# Mutating a helical minibinder against an S1 motif protein

The starting design was a 92-residue helical minibinder resting against the strands and loops of an S1 motif domain-containing protein from flowering plants (Mesangiospermae).

Target: MVTPGDVLGKATEVKAGKGAYVAKHNGFVYASLTGLLRTLSPPSDSSDQRPTVEVTGHKAHGVVPELGSVVIARVTKVMARMASADIMCVGPKSVKEKFTGIIRQQDVRATEIDKVDMHLSFRPGDIVRALVSFDKLSLGDARAYFLSTAQNELGVLSAESTAGGTMIPISWTEMQCPLTGQIEQRKVAKVGS

Starting binder: GLSVEEAVSMLIEGIKKGDDELIDKAFDSLIEVSDEFKDFWKEGNEKELVDFLSSYAEDNSELRDLALALLVFFPFLSSSSELVSLVEKLRN

Here is the predicted structure of the unmutated complex.
């Protein structure tokens, strides 16, 4: 697995195929996609005997979260300084393999980030809309991505109350169980437009 | 504050007990002494934690999230092939 900006070789030694590009300023070949690196042998009768490096998208694995994509994820664990989630959708398309989203405390909202309480923002089982963060996790092989809810339209879309009812957003920070009237705090995705 | 050894022991105890408050305290303590934790790891003293997580991991998907949290808060741990392998092994 390689990610955009990974060095794949020197342009004097390899050709850039799909998902790769040559940087004119230094002559290195870089990945332009996240994906699987493969090397293709040149035709035996070619005058250019440099192998071609390609980064193939996740065709065999389905859609993959990309930087700046909006995702839908289900929260799996909430800790004091982060929450983890299973990414279910990238845009309108369901994923076919497991990708983990990590929502750090500083990525929950745009302001007063040191005052965020993770346990009052998310609960396990919550369905959240989030943005794949520019801050790439250094563990591409772990298939984990930093997510942000630091925009008003991002945050909890759906949650179950402690009584088991599906809650309705009543403000930017609160959801209410329609069965019991119980109010729970969440980082709620924008109510209306 | 806690030493690195004490915080690692606290983390292990919290995981064994399923005590989320103790786990969070252990992470806070390790974050506070992150430079010492980095030195602790470079000296090869990490084996107890890695062996514990590896032995506990076969039936506990929650340990994957904890291993990821370790890598999130302590990026220098990504050089540990054992810890990275553990995270991959626990992926379902």
């Amino acid at each position: 697995m390689v990610t955009p900006g990974d060095v794949l070789g020197k342009a004097t030694e390899v050709k850039a195929g799909k998902g790769a590009y040559v940087a004119k300023h230094n002559g290195f070949v870089y990945a332009s996609l996240t994906g699987l690196l493969r090397t293709l042998s040149p035709p035996s009768d070619s005058s250019d005997q440099r192998p071609t490096v390609e980064v193939t998208g996740h065709k065999a694995h389905g859609v993959v979260p990309e930087l700046g994509s909006v995702v839908i994820a289900r929260v799996t664990k909430v800790m004091a300084r982060m929450a983890s989630a299973d990414i279910m959708c990238v845009g309108p398309k369901s994923v076919k393999e497991k990708f983990t989203g990590i929502i750090r405390q500083q990525d929950v909202r745009a302001t007063e980030i040191d005052k965020v309480d993770m346990h009052l923002s998310f609960r396990p089982g919550d369905i959240v809309r989030a943005l794949v963060s520019f801050d790439k996790l250094s563990l591409g092989d772990a298939r984990a991505y930093f997510l942000s809810t630091a925009q008003n339209e991002l945050g909890v879309l759906s949650a179950e109350s402690t009584a088991g009812g599906t809650m309705i957003p009543i403000s930017w920070t609160e959801m209410q169980c329609p069965l019991t009237g119980q109010i729970e705090q969440r980082k709620v995705a924008k109510v209306g437009s | 504050g806690l030493s690195v050894e004490e915080a690692v022991s606290m983390l292990i105890e919290g995981i064994k007990k399923g005590d989320d408050e103790l786990i969070d305290k252990a992470f806070d303590s390790l974050i506070e002494v992150s430079d010492e934790f980095k030195d602790f790891w470079k000296e090869g003293n990490e084996k107890e934690l890695v062996d514990f997580l590896s032995s506990y991991a076969e039936d506990n998907s929650e340990l994957r999230d904890l291993a990821l949290a370790l890598l999130v808060f302590f990026p220098f741990l990504s050089s540990s092939s054992e810890l990275v392998s553990l995270v991959e092994k626990l992926r379902n």

Binder helix 5 lay across the target's strands, covering Met79, Met82, Thr100 and Phe146. Helix 2 formed salt bridges with target Lys77 and Arg81, while helix 7 reached the target loop from Asp141 to Arg143. All structures and mutation effects here were predicted computationally, not measured.

Each variant carried binder mutations made on the parent, meaning the best design up to that point.

## 1. p.Arg64Tyr

Binder Arg64, on helix 5, hydrogen-bonded to target Thr100. The tyrosine variant ranked higher and became the parent. Tyr64 kept a hydrogen bond to Thr100 and also lay against it, so the ring probably added useful packing.

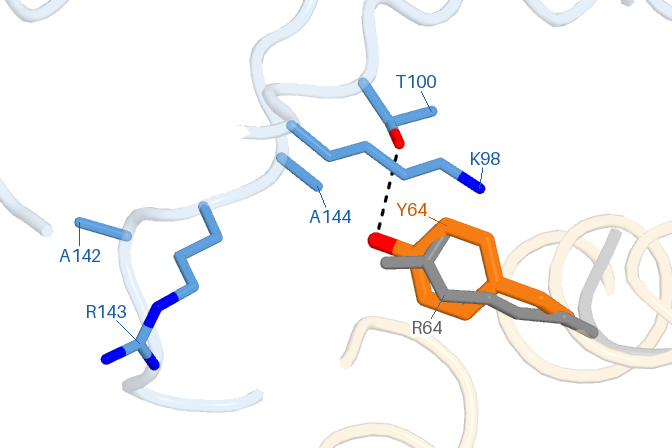
p.Arg64Tyr, with the old side chain gray, the new one orange, and target residues including Thr100 and Ala142 blue. In every panel, a dashed line is a polar contact in that particular model; a bond that most other predictions lack is treated as absent in the text.

## 2. p.Phe27Gly

On helix 2, binder Phe27 rested against target Met79. With glycine, the design was predicted to bind much more weakly, and the parent stayed. No reliable binding arrangement emerged. Glycine likely both uncovered the methionine and loosened the helix.

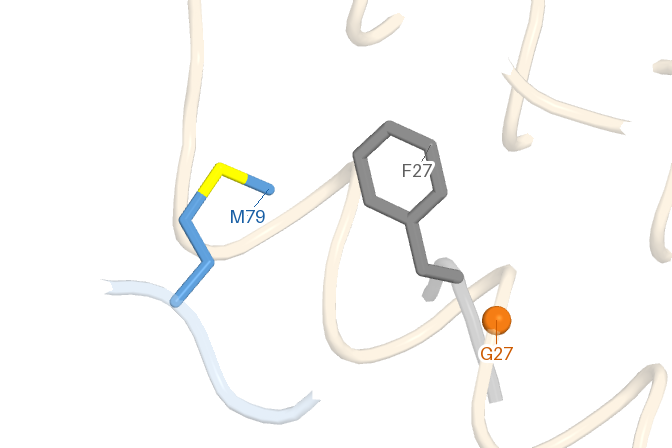
p.Phe27Gly beside target Met79.

## 3. p.Met10Phe + p.Glu13Lys + p.Asp24Glu + p.Glu88Leu

Binder Met10 and Glu13, on helix 1, made no lasting target contact. Asp24 touched target Ala80 and hydrogen-bonded to its backbone, while Glu88 sat near the similarly charged target Asp141. The combination ranked far lower and was dropped. It could not be placed confidently on the target. A longer side chain at position 24 may have spoiled the hydrogen bond, but any of the four mutations could have contributed.

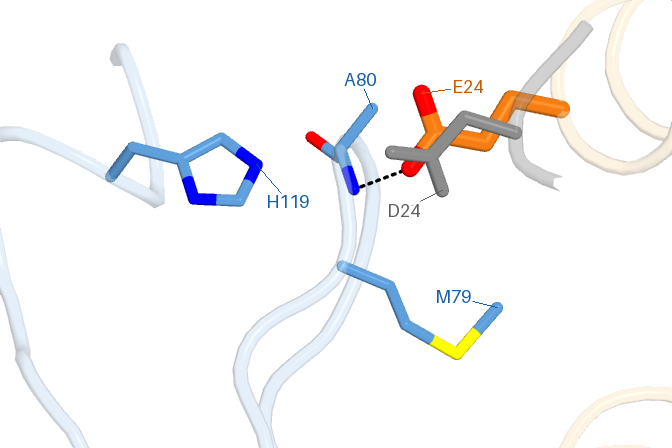
p.Asp24Glu with target Met79, Ala80 and His119.

## 4. p.Ser78Arg

Binder Ser78, on helix 6, only grazed target Ser138 and Leu139. Tighter binding was predicted with arginine, which was carried forward. Arg78 leaned on target Leu139, and binder Glu88 gained a hydrogen bond to the backbone of target Asp141. The longer side chain may have helped seat this loop, at least in this parent.

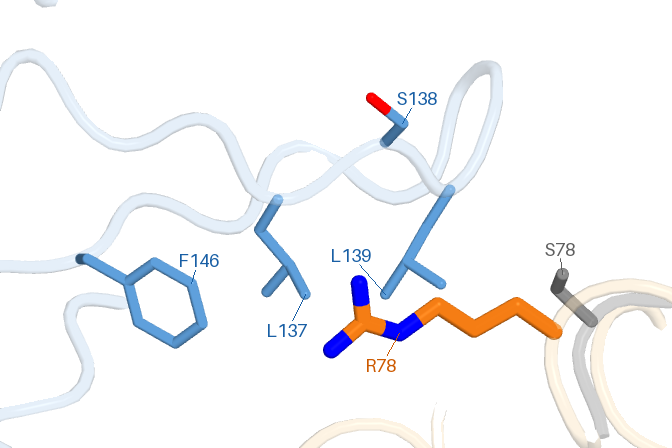
p.Ser78Arg near target Leu137, Ser138 and Leu139.

## 5. p.Leu68Ala + p.Arg78Ser

Binder Leu68, on helix 5, nestled against target Thr100, Ile102 and Ala144, and Arg78 touched target Leu139. Shortening both sent the variant far below the parent, and neither mutation was kept. The complex became uncertain. Since earlier designs had docked with Ser78, losing leucine's hydrophobic bulk was the likelier cause.

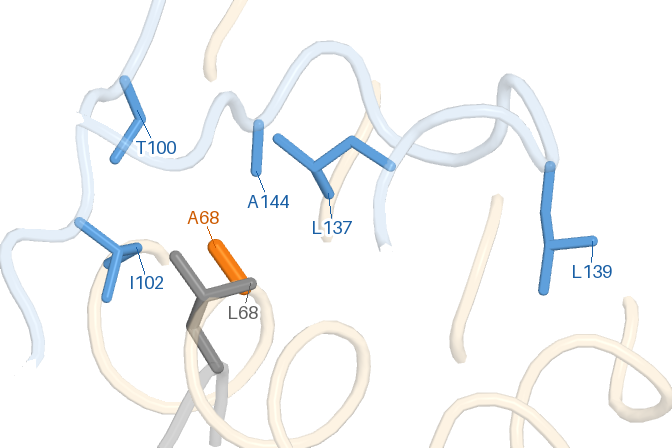
p.Leu68Ala among target Thr100, Ile102 and Ala144.

## 6. p.Asp65Val + p.Val84Ile

Binder Asp65 lay against target Lys77 and hydrogen-bonded to target Ser84, while binder Val84, on helix 7, brushed target Leu139. This pair was predicted to bind more tightly, giving a new parent. Val65 packed against both of aspartate's former partners and Ile84 reached target Leu139, although binder Leu68 lost target Ile102. Added nonpolar contact plausibly outweighed the lost hydrogen bond, but neither mutation was tested alone.

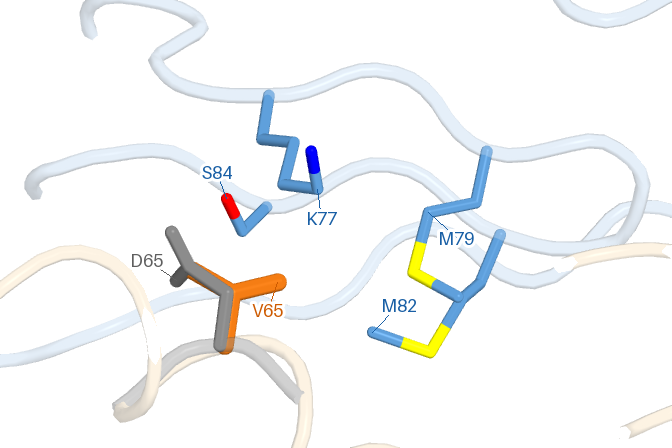
p.Asp65Val with target Lys77 and Ser84, the old binder overlaid on the new pose.

## 7. p.Asp20Pro + p.Ala69Gly

Binder Asp20 formed a salt bridge with target Lys77, and Ala69 sat against target Met79 and Met82. The variant ranked much lower and was set aside. Pro20 made no stable contact, Gly69 only skimmed Met82, and binder Leu66 and Leu68 lost target Met79 and Thr100, respectively. Besides removing contacts, both new residues tend to destabilize helices, so either could have been responsible.

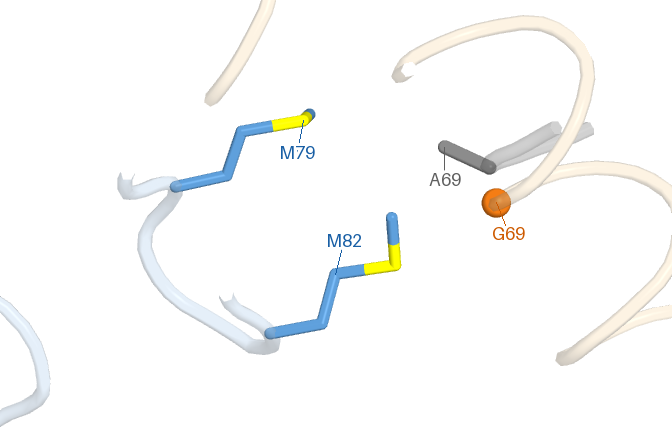
p.Ala69Gly facing target Met79 and Met82.

## 8. p.Asp24Glu + p.Leu68Ala

Binder Asp24 held the backbone of target Ala80, and Leu68 contacted target Thr100 and Ala144. Predicted binding was far weaker, so the parent stood. No dependable pose was found. Each mutation had already appeared in a poorly ranked combination, which cast suspicion on both without separating them.

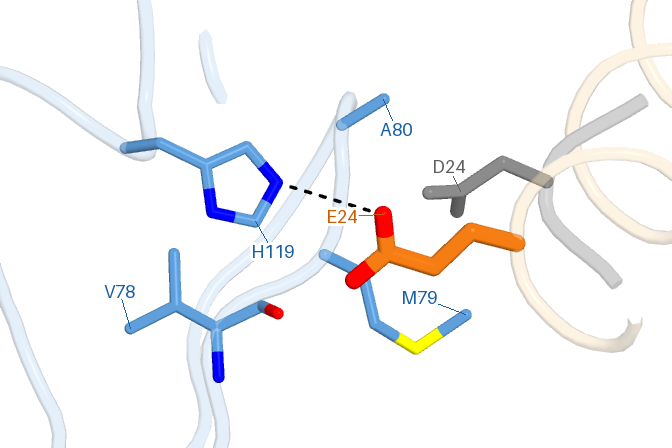
p.Asp24Glu near target Val78, Met79, Ala80 and His119.

## 9. p.Ala69Val

Binder Ala69 pressed its methyl group against target Met79 and Met82. Valine ranked far lower and was rejected. It still touched both methionines, but binder Ile84 lost target Leu139, and Glu88 lost its packing and hydrogen bond with target Asp141. The branched side chain may have wedged helix 5 outward, disturbing helix 7 too. Together with the glycine variant, this suggested an alanine-sized space.

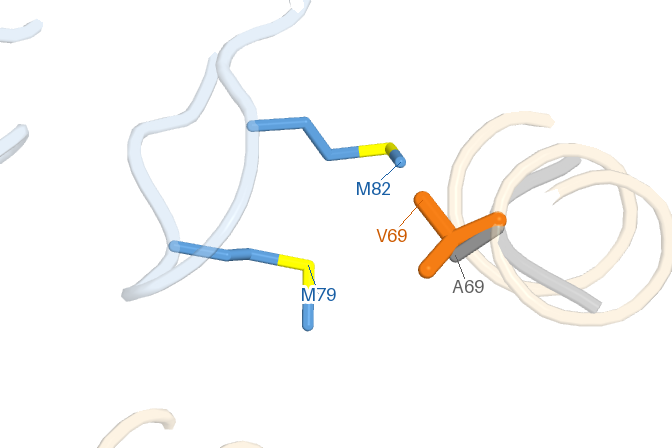
p.Ala69Val against target Met79 and Met82.

## 10. p.Tyr64His + p.Val65Ile + p.Ala69Val + p.Glu88Ser

In the parent, Tyr64 engaged target Thr100, Val65 met target Lys77 and Ser84, Ala69 touched the two target methionines, and Glu88 bonded to the backbone of target Asp141. The variant was expected to bind much more weakly and was discarded. Its placement was unresolved. Val69 had been costly alone, so little could be concluded about the other mutations.

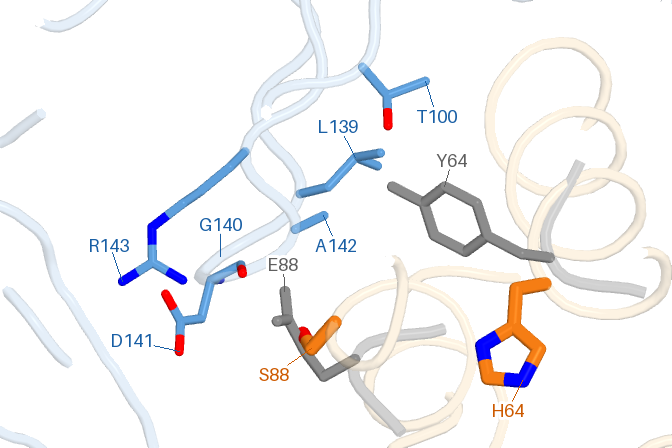
p.Glu88Ser and p.Tyr64His near target Thr100 and Asp141, the variant overlaid on the earlier design's pose.

## 11. p.Lys25Glu + p.Asp51Glu + p.Asp59Ser + p.Leu71Ala

Binder Lys25 (helix 2), Asp51 (helix 4) and Asp59 (a loop) had no consistent target partners, whereas Leu71 on helix 5 touched target Leu139. The set ranked higher, and all four mutations entered the parent. Ala71 kept that contact, and the other three still made none. Binder Asp24, Arg78 and Val87 gained packing with target Met79, Leu137 and Leu139, respectively. A smaller residue 71 perhaps let the target loop settle closer, though its effect was not isolated.

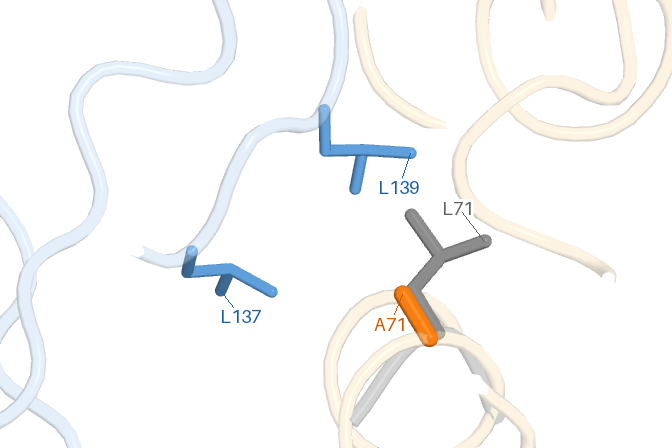
p.Leu71Ala beside target Leu137 and Leu139.

## 12. p.Ser29Ala

Binder Ser29, on helix 2, had no persistent contact with the target. Alanine ranked far lower and was not retained. It made no contact either, yet the binder shifted and its Val72 lost target Arg104. The local contacts did not explain this result.

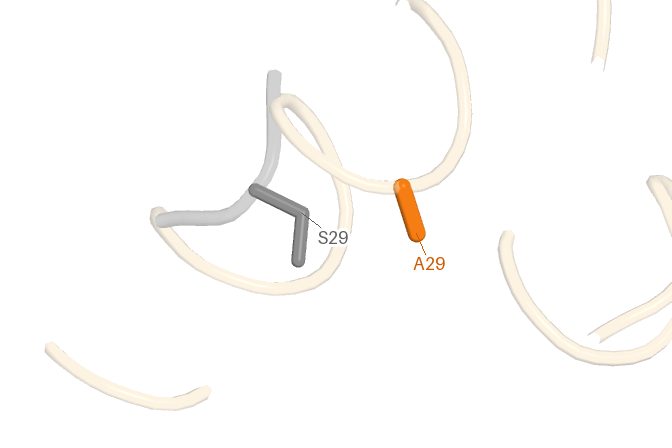
p.Ser29Ala, the old binder overlaid on the new pose, with no target residue near enough to draw.

## 13. p.Val87Ala

On helix 7, binder Val87 contacted target Leu139 and Ala142. Trimming it to alanine greatly weakened predicted binding, so valine stayed. The variant had no convincing docked position, probably because alanine was too short to support that nonpolar part of the loop.

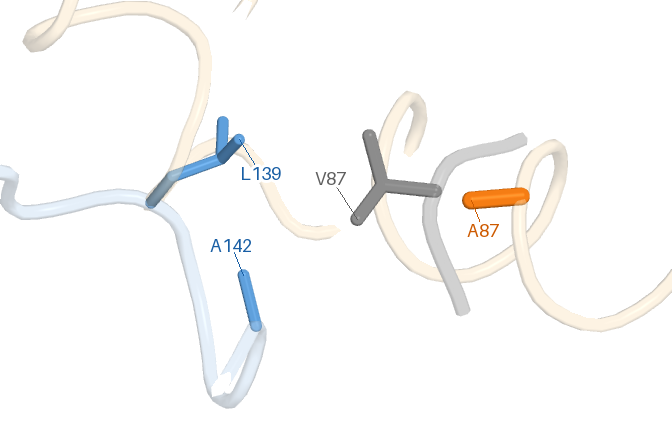
p.Val87Ala with target Leu139 and Ala142, the variant overlaid on the earlier design's pose.

## 14. p.Glu21Lys + p.Phe40Trp + p.Leu63Val + p.Arg78Ser

Of these binder residues, only Arg78 had a steady partner, target Leu137. The ranking was essentially unchanged, and the parent was kept. Ser78 lightly touched target Ser138 and Leu139, while binder Leu83 and Glu88 picked up packing with target Leu139 and Asp141, respectively. Those gains may have compensated, making arginine dispensable in this setting.

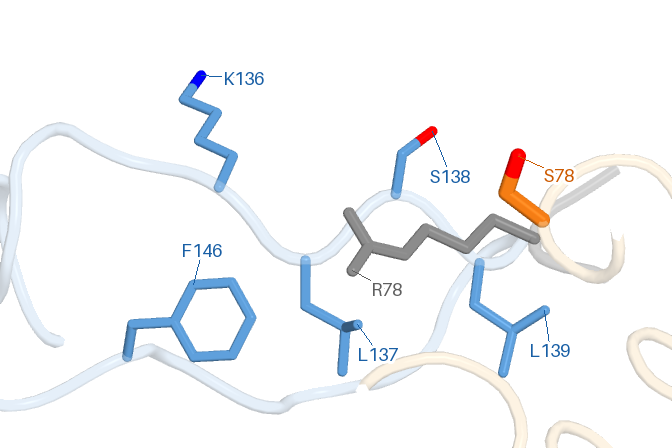
p.Arg78Ser near target Leu137, Ser138 and Leu139.

## 15. p.Tyr64Trp + p.Arg91Asp

Binder Tyr64 lay on target Thr100 and hydrogen-bonded to the backbone of target Ala142. Binder Arg91, on helix 7, rested against target Arg143 despite their shared charge. The pair ranked much lower and was abandoned. The binder adopted a different pose, with neither new residue holding a contact. Tryptophan may have been too bulky or aspartate too short, and the charge reversal yielded no salt bridge.

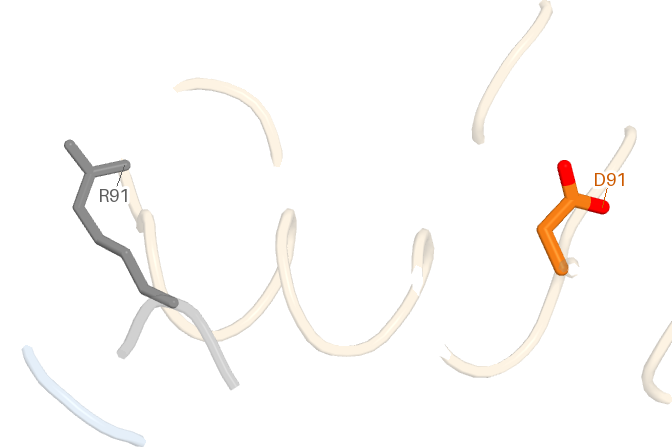
p.Arg91Asp, the old binder overlaid on the new pose, with no target residue within drawing range.

## 16. p.Asp24Met

Binder Asp24 touched target Met79 and Ala80 and hydrogen-bonded to the Ala80 backbone. The methionine variant was predicted to bind far more weakly and was not adopted. Met24 preserved the packing but lost the hydrogen bond. Binder Glu62 also lost its salt bridge to target Lys77, and Ala69 lost target Met79. Aspartate's short polar side chain probably set the binder's alignment, consistent with the low ranks of both Glu24 combinations.

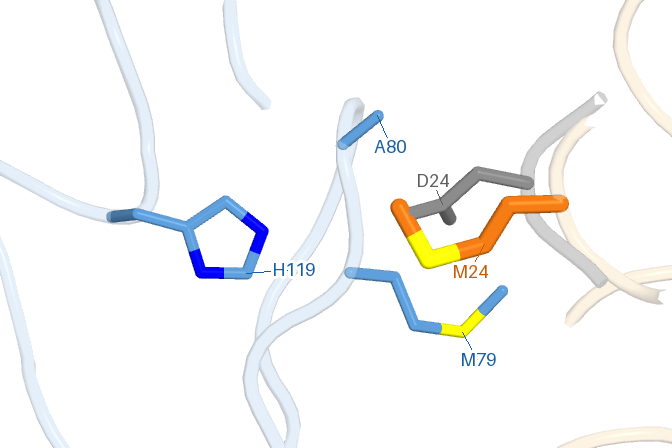
p.Asp24Met with target Met79, Ala80 and His119.

## The best design and what the target wants

Variant 11 was the best overall, ranking far above the start with a confidently predicted interface. It carried p.Lys25Glu + p.Asp51Glu + p.Asp59Ser + p.Arg64Tyr + p.Asp65Val + p.Leu71Ala + p.Ser78Arg + p.Val84Ile.

Final binder: GLSVEEAVSMLIEGIKKGDDELIDEAFDSLIEVSDEFKDFWKEGNEKELVEFLSSYAESNSELYVLALALAVFFPFLRSSSELISLVEKLRN

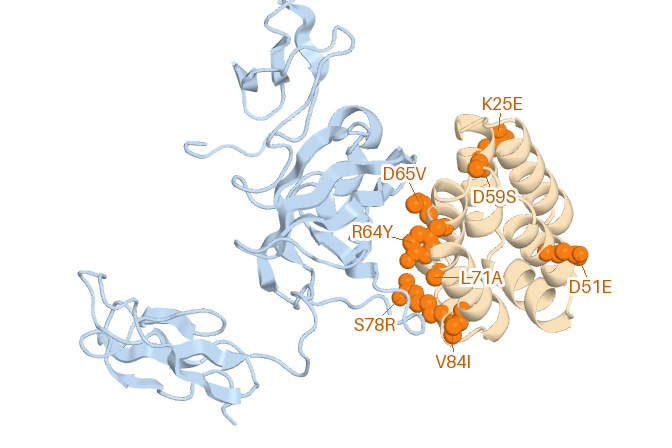
The final complex, with the target pale blue, the binder pale orange and side chains differing from the start as orange spheres.

The predictions favored closely fitted nonpolar cover over target Met79 and Met82, with an aromatic residue at binder position 27 and alanine at 69, alongside Val72 and Phe73. Binder Asp24 anchored the target Ala80 backbone, and the acidic Asp20, Glu62 and Asp28 paired with target Lys77 and Arg81. Near target Thr100, they favored binder Tyr64 for both packing and hydrogen bonding, and at target Leu139, the hydrophobic reach of Val87. Support for binder Val65, Leu68, Ala71 and Ile84 came only from combined mutations, and the value of Arg78 seemed to depend on context.

The predictions disfavored stripping side chains from binder positions 27 and 87, enlarging Ala69, and trading Asp24's hydrogen bond for packing alone. They also argued against assuming that a residue without target contacts, such as binder Ser29, was free to change.